Side-chain replacements in an antibody Fv against a Natrialbaceae histidine kinase

A phenylalanine projects from a helix at the centre of this binding site, with glutamates, an isoleucine and a histidine close by. The target is a histidine kinase from Natrialbaceae, and the sequence may represent just one of its domains.

Target sequence: MPSHSVLLVEDSEFITEHVSTALESSHGFEVNAVTTGEATRTALADDAQSFDCIVSSYELPDETGIDLAASLDDASVPFVLFTGNPLEPLVDEALSAGVSAFVSKSTHATGEMNVFANRIRLAIEAHGN

Starting antibody Fv: VH: QVQLQESGPGLVKPSETLSLTCTVSGFNVGGSYWHWVRQAPGKGLEWLGVIFPGGVTRYNTPFTSRLTISVDTSKNQFSLKLSSVTAADTAVYYCARLDSDFDAHWGQGTLVTVSS VL: EIVLTQSPDFQSVTPKEKVTITCRASQSVGKHLHWYQQKPDQSPKLLIKHASTLVSGIPSRFSGSGSGTDFTLTINSLEAEDAATYYCQQHSKMPLTFGQGTKLEIK

Here is the predicted structure of the unmutated complex.
Amino acid sequence: MPSHSVLLVEDSEFITEHVSTALESSHGFEVNAVTTGEATRTALADDAQSFDCIVSSYELPDETGIDLAASLDDASVPFVLFTGNPLEPLVDEALSAGVSAFVSKSTHATGEMNVFANRIRLAIEAHGN
Amino acid sequence: QVQLQESGPGLVKPSETLSLTCTVSGFNVGGSYWHWVRQAPGKGLEWLGVIFPGGVTRYNTPFTSRLTISVDTSKNQFSLKLSSVTAADTAVYYCARLDSDFDAHWGQGTLVTVSS
Amino acid sequence: EIVLTQSPDFQSVTPKEKVTITCRASQSVGKHLHWYQQKPDQSPKLLIKHASTLVSGIPSRFSGSGSGTDFTLTINSLEAEDAATYYCQQHSKMPLTFGQGTKLEIK
Repeated sequence: MPSHSVLLVEDSEFITEHVSTALESSHGFEVNAVTTGEATRTALADDAQSFDCIVSSYELPDETGIDLAASLDDASVPFVLFTGNPLEPLVDEALSAGVSAFVSKSTHATGEMNVFANRIRLAIEAHGN
Repeated sequence: QVQLQESGPGLVKPSETLSLTCTVSGFNVGGSYWHWVRQAPGKGLEWLGVIFPGGVTRYNTPFTSRLTISVDTSKNQFSLKLSSVTAADTAVYYCARLDSDFDAHWGQGTLVTVSS
Repeated sequence: EIVLTQSPDFQSVTPKEKVTITCRASQSVGKHLHWYQQKPDQSPKLLIKHASTLVSGIPSRFSGSGSGTDFTLTINSLEAEDAATYYCQQHSKMPLTFGQGTKLEIK
């Protein structure tokens, strides 16, 4: 049975190692990581790669995760925003940009990451995959 | 509330192995990644390494041949072993949780002196 | 390895004055930069996380700013209890690194 492929957009190597290890070992995802919005677009344009979901931090070195989501216009891949910032002021802008779901870094990216993983799966299912 | 406490011998002879344990309270040790940091007397902070869930470790380059970090989930502890110590390894040793998205939690520190 | 260089190394300061400490990273760390206060014989205490977020329980006279490579810790109206050594720390790339420290003393 194929596992879901996640593109993680995060510029901290500590957070990337933690999230990748938990999602892969506890939830069966295949995680590939990039550090910038530009690298995200490059990875999505690569015909040799296929992703079921994008999971992006809000604060990236080159742009915000919301701006990244907006730039992907009509992407076939659901986009999950993964942020340590308060969500309330961001929700309307994020939804308009095409963000499918939100994950809190401080409450959902700990332990086995069950809520995190479930939101990724739900975003994939809602997208029709 | 997460609390960390170092324990182990305060005196270690040169060429022997320094061994410390960090006891974690208020959080499952398997749920986060954990650091060891040291501070020589009058000097700055020096990162030694980190252990992630599942046992993956990353060590600072000068210590890769001498350092072992491990976790014991049954005791909710993680540990440090530093082999072949010299006087240059005399320092206060801290265990810590240093996630960028959480508040930092440090142990109180334990002085380890390397002396004959 | 990302080198963090603090300035100044040492400063003697009059109470109620404004203090500015800088931290320069040798390459971008985004906002993964944190500020600690350390008093003698104590463990480091987190003041500011993510460059500018004040930690709960820390007095509002402390503030942080910056992103990328240039960061500033500001103490508005210094109090005597603020005499300590201050460190910046990056959490972007392995190895984890700290600045060399800035020692503040009260005149």

All structures and outcomes here are computed, and none has been checked by experiment. Binder residues are marked HC (heavy chain) or LC (light chain) and numbered sequentially along each chain, not by an antibody scheme. Unmarked residues belong to the target.

At the start, both chains surround the central F14. LC CDR3 hydrogen-bonds to the stretch from D11 to E13, while HC R58 and LC K31 form salt bridges with E17 and E59, respectively. Each round modifies the incumbent, the best design so far.

Round 1. HC F52K/LC H91Y alters two neighbours of F14. HC F52 also lies against E17 and H18, and LC H91 makes a backbone hydrogen bond to S12. Relative to the starting design, this variant is predicted to bind far worse and is set aside. No reliable pose emerges. A charge in place of an aromatic ring, or a larger ring crowding F14, could be responsible.

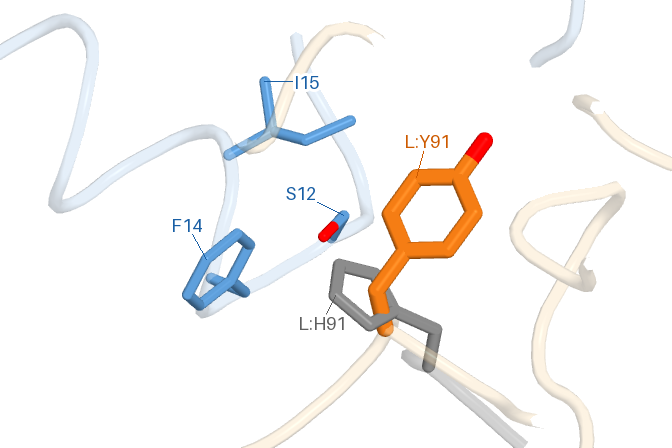
LC H91Y is shown with the old side chain in gray, the new one in orange, and target S12, F14 and I15 in blue. Here and below, any dashes link polar atoms that lie close in one sampled model; the discussion ignores those that don't recur across predictions.

Round 2. LC V29W/L96Y enlarges a valine that grazes D11 and a leucine that rests on F14. The predicted outcome is a large loss of affinity, so the starting design stays. The variant cannot be placed on the target with confidence. One or both aromatic rings may be too large for the available space.

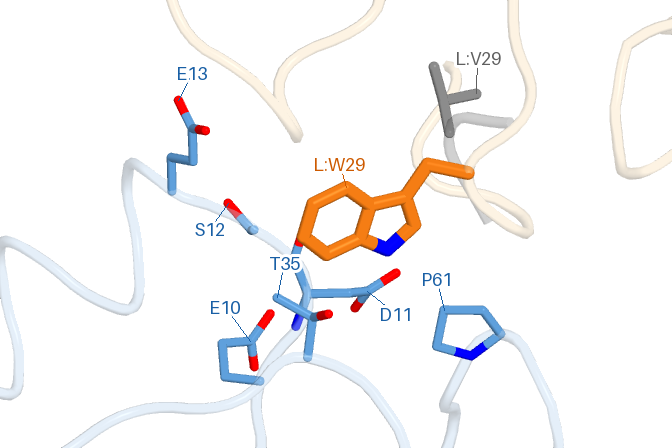
LC V29W is overlaid on the earlier design's pose, near target D11, S12 and E13.

Round 3. HC S100V/LC M94W replaces a serine in faint contact with I15 and a methionine lying against E13 and F14. Calculations indicate that the pair favors complex formation, and it becomes the incumbent. HC V100 meets I15, H18 and K105, while LC W94 extends to E17 and H18, adding hydrogen bonds to E17 and the E13 backbone. The pose shifts, bringing HC F52 onto T21 and taking HC Y33 and HC W47 off F14. Greater nonpolar burial is a plausible cause, though neither replacement can be credited alone.

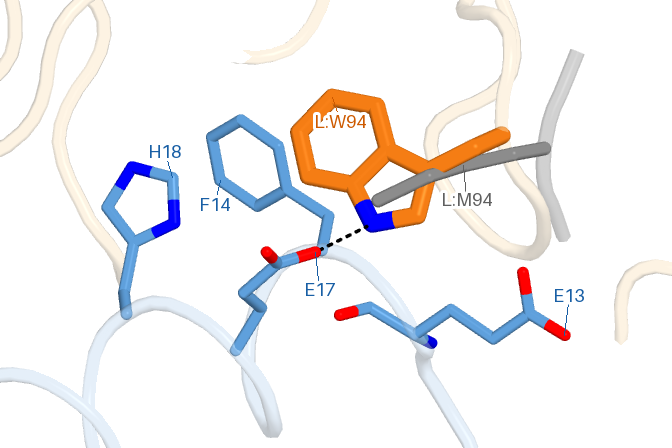
LC M94W is shown with target E13, F14, E17 and H18.

Round 4. HC S32D/F102I changes a serine at the edge of G111 and a phenylalanine that now rests on F14. In this model, the pair appears to leave the binder much worse at binding, and it is dropped. HC I102 still meets F14, and HC D32 only brushes H18 and G111, so the contacts explain little. Partial burial of a carboxylate or loss of aromatic packing might account for the cost.

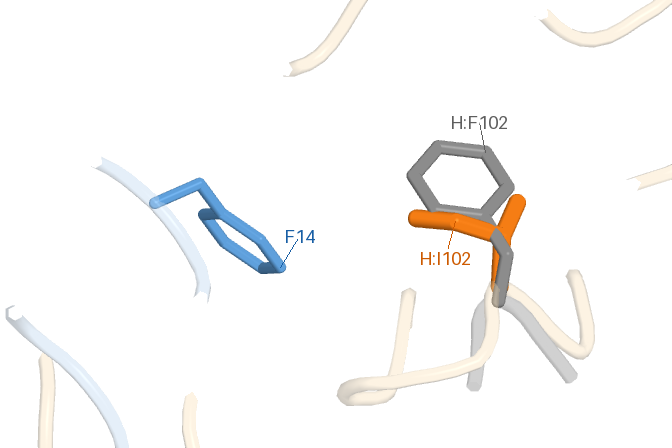
HC F102I is shown beside target F14.

Round 5. HC Y33P removes a tyrosine that lies against H18 and hydrogen-bonds to the G111 backbone. Relative to the incumbent, this variant is predicted to bind better, and it is carried forward. The proline touches both F14 and H18. Its compact ring presumably fits this helix face well enough to outweigh the loss of the LC K93 salt bridge to E13 and the LC W94 hydrogen bond to E17.

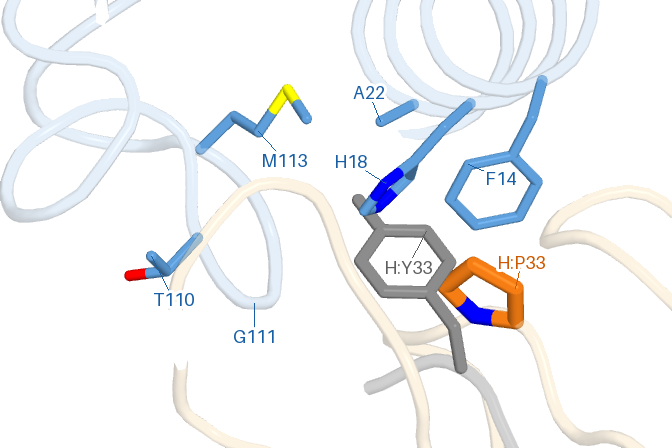
HC Y33P is shown with target F14, H18 and G111.

Round 6. HC V100M lengthens the side chain that contacts I15, H18 and K105. Essentially no change in affinity is predicted, and valine stays. Methionine keeps I15 and H18, gives up K105, and reaches V19, F82 and A109. The cost of ordering a flexible chain may cancel the extra burial.

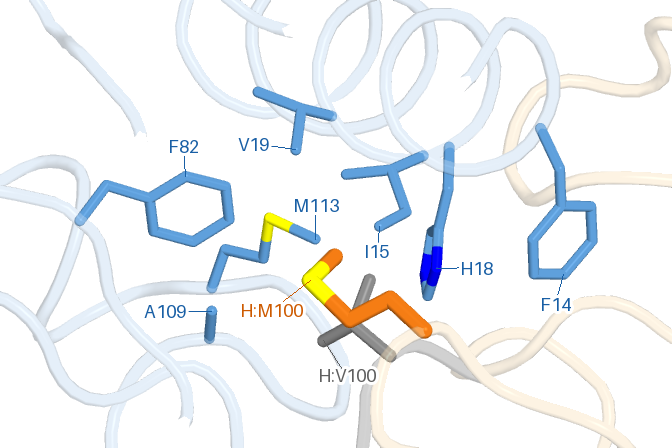
HC V100M is shown among target I15, H18, V19, F82 and A109.

Round 7. HC F52L replaces a ring that spans F14, E17, H18 and T21. Calculations indicate a roughly neutral effect on complex formation, so phenylalanine is retained. Leucine holds only E17 and H18, and LC L96 leaves F14. In possible compensation, HC P53 gains A22 and LC W94 recovers its hydrogen bond to E17.

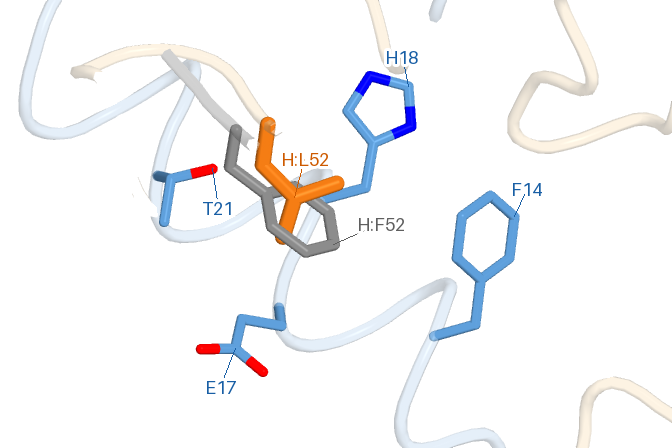
HC F52L is shown with target F14, E17, H18 and T21.

Round 8. HC V100A trims the valine lying against I15, H18 and K105. The modelled binder appears no better or worse at binding, and the incumbent stands. Alanine loses that packing but makes a backbone hydrogen bond to H18. Together with the methionine result, this suggests that the extent of packing here is not decisive.

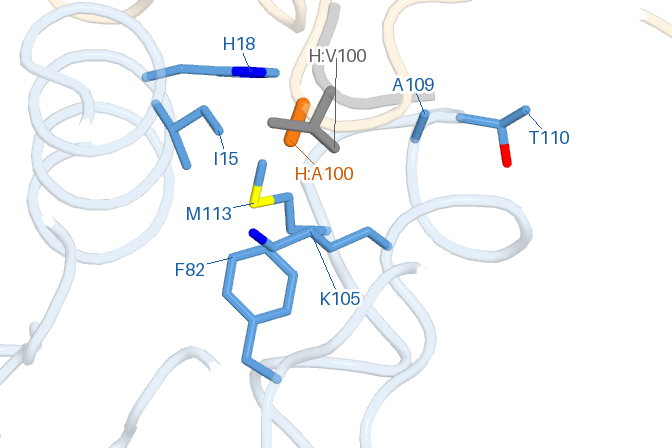
HC V100A is shown with target I15, H18 and K105.

Round 9. HC G31S/LC W94L changes a glycine that skims G111 and E112 and a tryptophan covering E13, F14 and E17. The variant is expected to bind about as well as the incumbent and is not adopted. HC S31 settles against G111 and E112, hydrogen-bonding to the latter. LC L94 keeps the backbone hydrogen bond to E13 but packs against F14 alone. A gain at one position may offset a loss at the other.

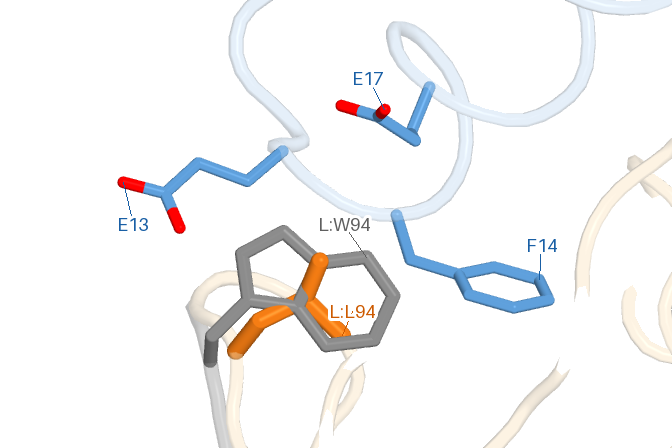
LC W94L is shown with target E13, F14 and E17.

Round 10. HC N28H/P53G replaces an asparagine that grazes E112 and a proline that grazes T21 and S25. Predicted affinity is about the same, and neither replacement is kept. HC H28 makes no lasting contact, and HC G53 remains marginal. Both positions seem too peripheral to contribute much.

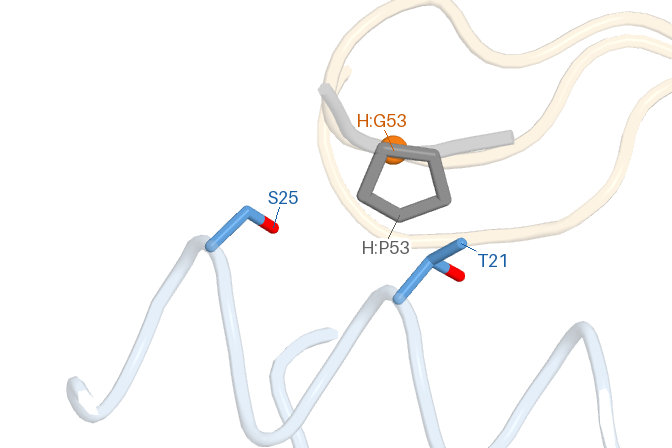
HC P53G is shown near target T21 and S25.

Round 11. HC V100F/LC H32Q changes the valine beside I15, H18 and K105, along with a histidine that hydrogen-bonds to D11 and touches S12. Calculations indicate that the pair disfavors complex formation, and it is discarded. Yet LC Q32 preserves those interactions, and HC F100 adds V19, F82 and M113. The contacts do not explain the loss; the bulky ring may introduce strain, or glutamine may fit less well than histidine.

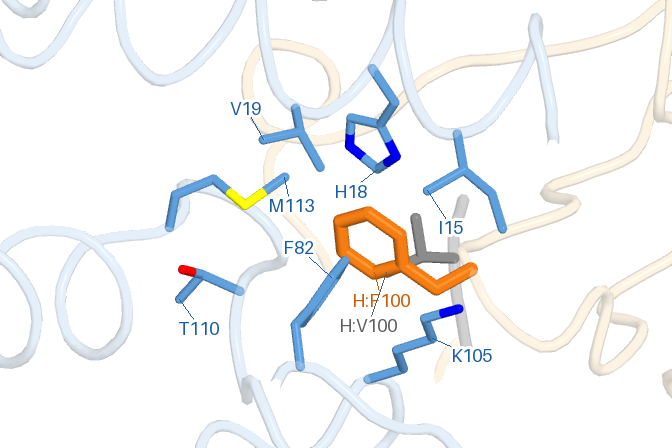
HC V100F is shown among target I15, H18, V19, F82, K105 and M113.

Round 12. LC H91S/W94F shrinks a histidine that touches F14 and I15 and hydrogen-bonds to S12, and the tryptophan over E13, F14 and E17. In this model, the pair appears to improve binding, and it becomes the incumbent. LC S91 retains F14 and the backbone hydrogen bond to S12, while LC F94 preserves the tryptophan's contacts. HC P53 gains A22, and HC V100 gains a backbone hydrogen bond to H18. The smaller side chains may let the Fv seat more closely, although their separate shares are unknown.

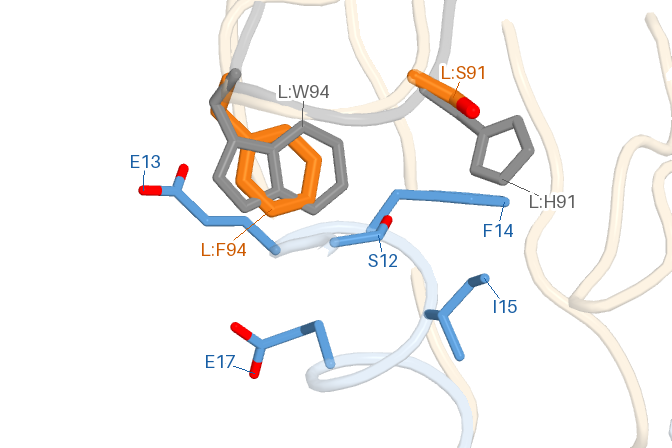
LC H91S/W94F is shown with target S12, E13, F14, I15 and E17.

Round 13. LC S92L alters a residue whose backbone hydrogen-bonds to that of E13. Relative to the incumbent, the variant is predicted to bind about the same, so serine remains. Leucine keeps the bond and adds contact with D11, but interactions lapse elsewhere, including LC S91 with F14 and HC G31 with G111. This position seems to work mainly through its backbone.

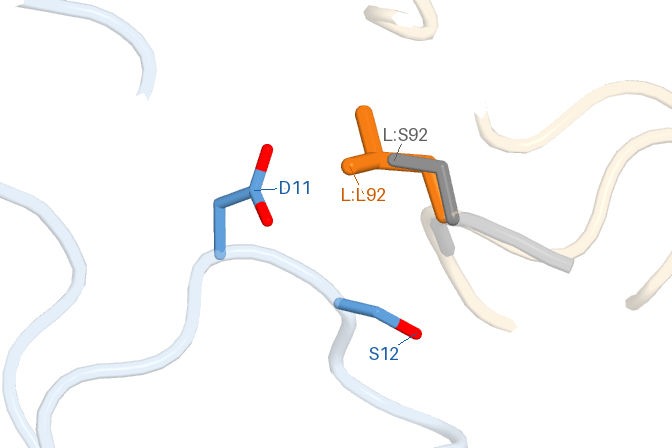
LC S92L is shown beside target D11 and S12.

Round 14. LC K93Y/F94K replaces a lysine resting on E13 and the ring covering E13, F14 and E17. The predicted outcome is a loss of affinity, and the incumbent holds. LC Y93 still touches E13. LC K94 forms a salt bridge with E17 but loses the ring's packing, and LC S91 slips off F14. An ion pair competing with water is probably a poor exchange for that nonpolar cover, though the tyrosine may share responsibility.

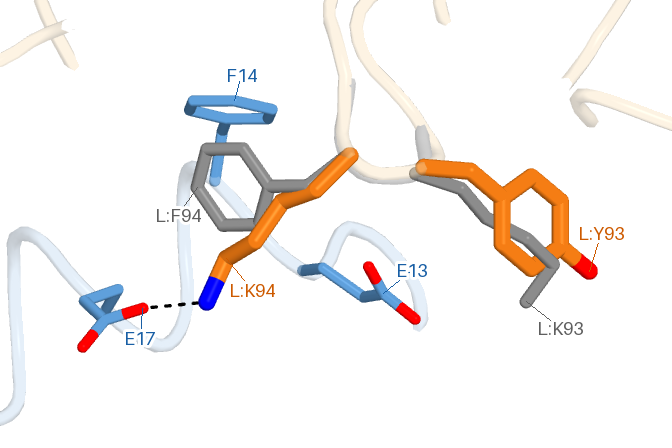
LC K93Y/F94K is shown with target E13, F14 and E17.

Round 15. HC P33L/F102M changes the proline against F14 and H18 and a phenylalanine against F14. Calculations indicate that complex formation is less favorable, and the pair is not kept. HC L33 maintains the proline's contacts, whereas HC M102 has no stable hold on the target. Losing the ring beside F14 is a likely cause, but proline's rigidity may also matter.

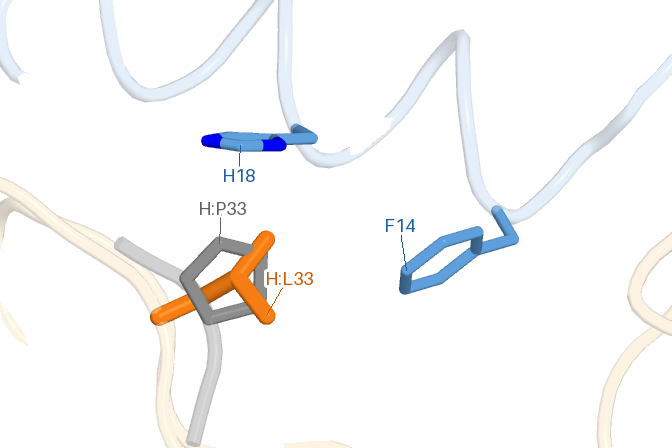
HC P33L is shown with target F14 and H18.

The best design overall is the round 12 variant, which differs from the start by HC Y33P/S100V and LC H91S/M94F. It is predicted to bind far better than the starting Fv, with a confidently modelled interface.

Final sequence: VH: QVQLQESGPGLVKPSETLSLTCTVSGFNVGGSPWHWVRQAPGKGLEWLGVIFPGGVTRYNTPFTSRLTISVDTSKNQFSLKLSSVTAADTAVYYCARLDVDFDAHWGQGTLVTVSS VL: EIVLTQSPDFQSVTPKEKVTITCRASQSVGKHLHWYQQKPDQSPKLLIKHASTLVSGIPSRFSGSGSGTDFTLTINSLEAEDAATYYCQQSSKFPLTFGQGTKLEIK

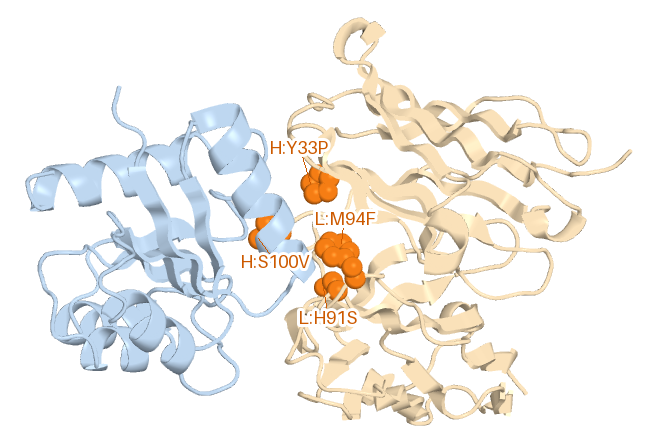
The final complex is shown with the target in pale blue, the binder in pale orange, and side chains that differ from the start as orange spheres.

For this target, the predictions favor a close, largely nonpolar enclosure of F14 and the adjoining helix face. Proline at HC 33 has the clearest support, as the only replacement that improves predicted binding on its own. Phenylalanine appears to suit LC 94 and HC 102, and a small residue LC 91, although that evidence comes from paired replacements. HC 52 accepts phenylalanine or leucine, and HC 100 accepts alanine, valine or methionine. Around this core, the favored design keeps backbone hydrogen bonds from LC 91, 92 and 94 to S12 and E13, a hydrogen bond from LC H32 to D11, and the salt bridges of HC R58 with E17 and LC K31 with E59.

The predictions disfavor pairs that put lysine at HC 52 or LC 94, aspartate at HC 32, or bulky aromatic rings at LC 29, LC 91, LC 96 or HC 100, as well as those that remove the ring at HC 102. Added contacts alone are a poor guide, and fit around F14 appears to count for more.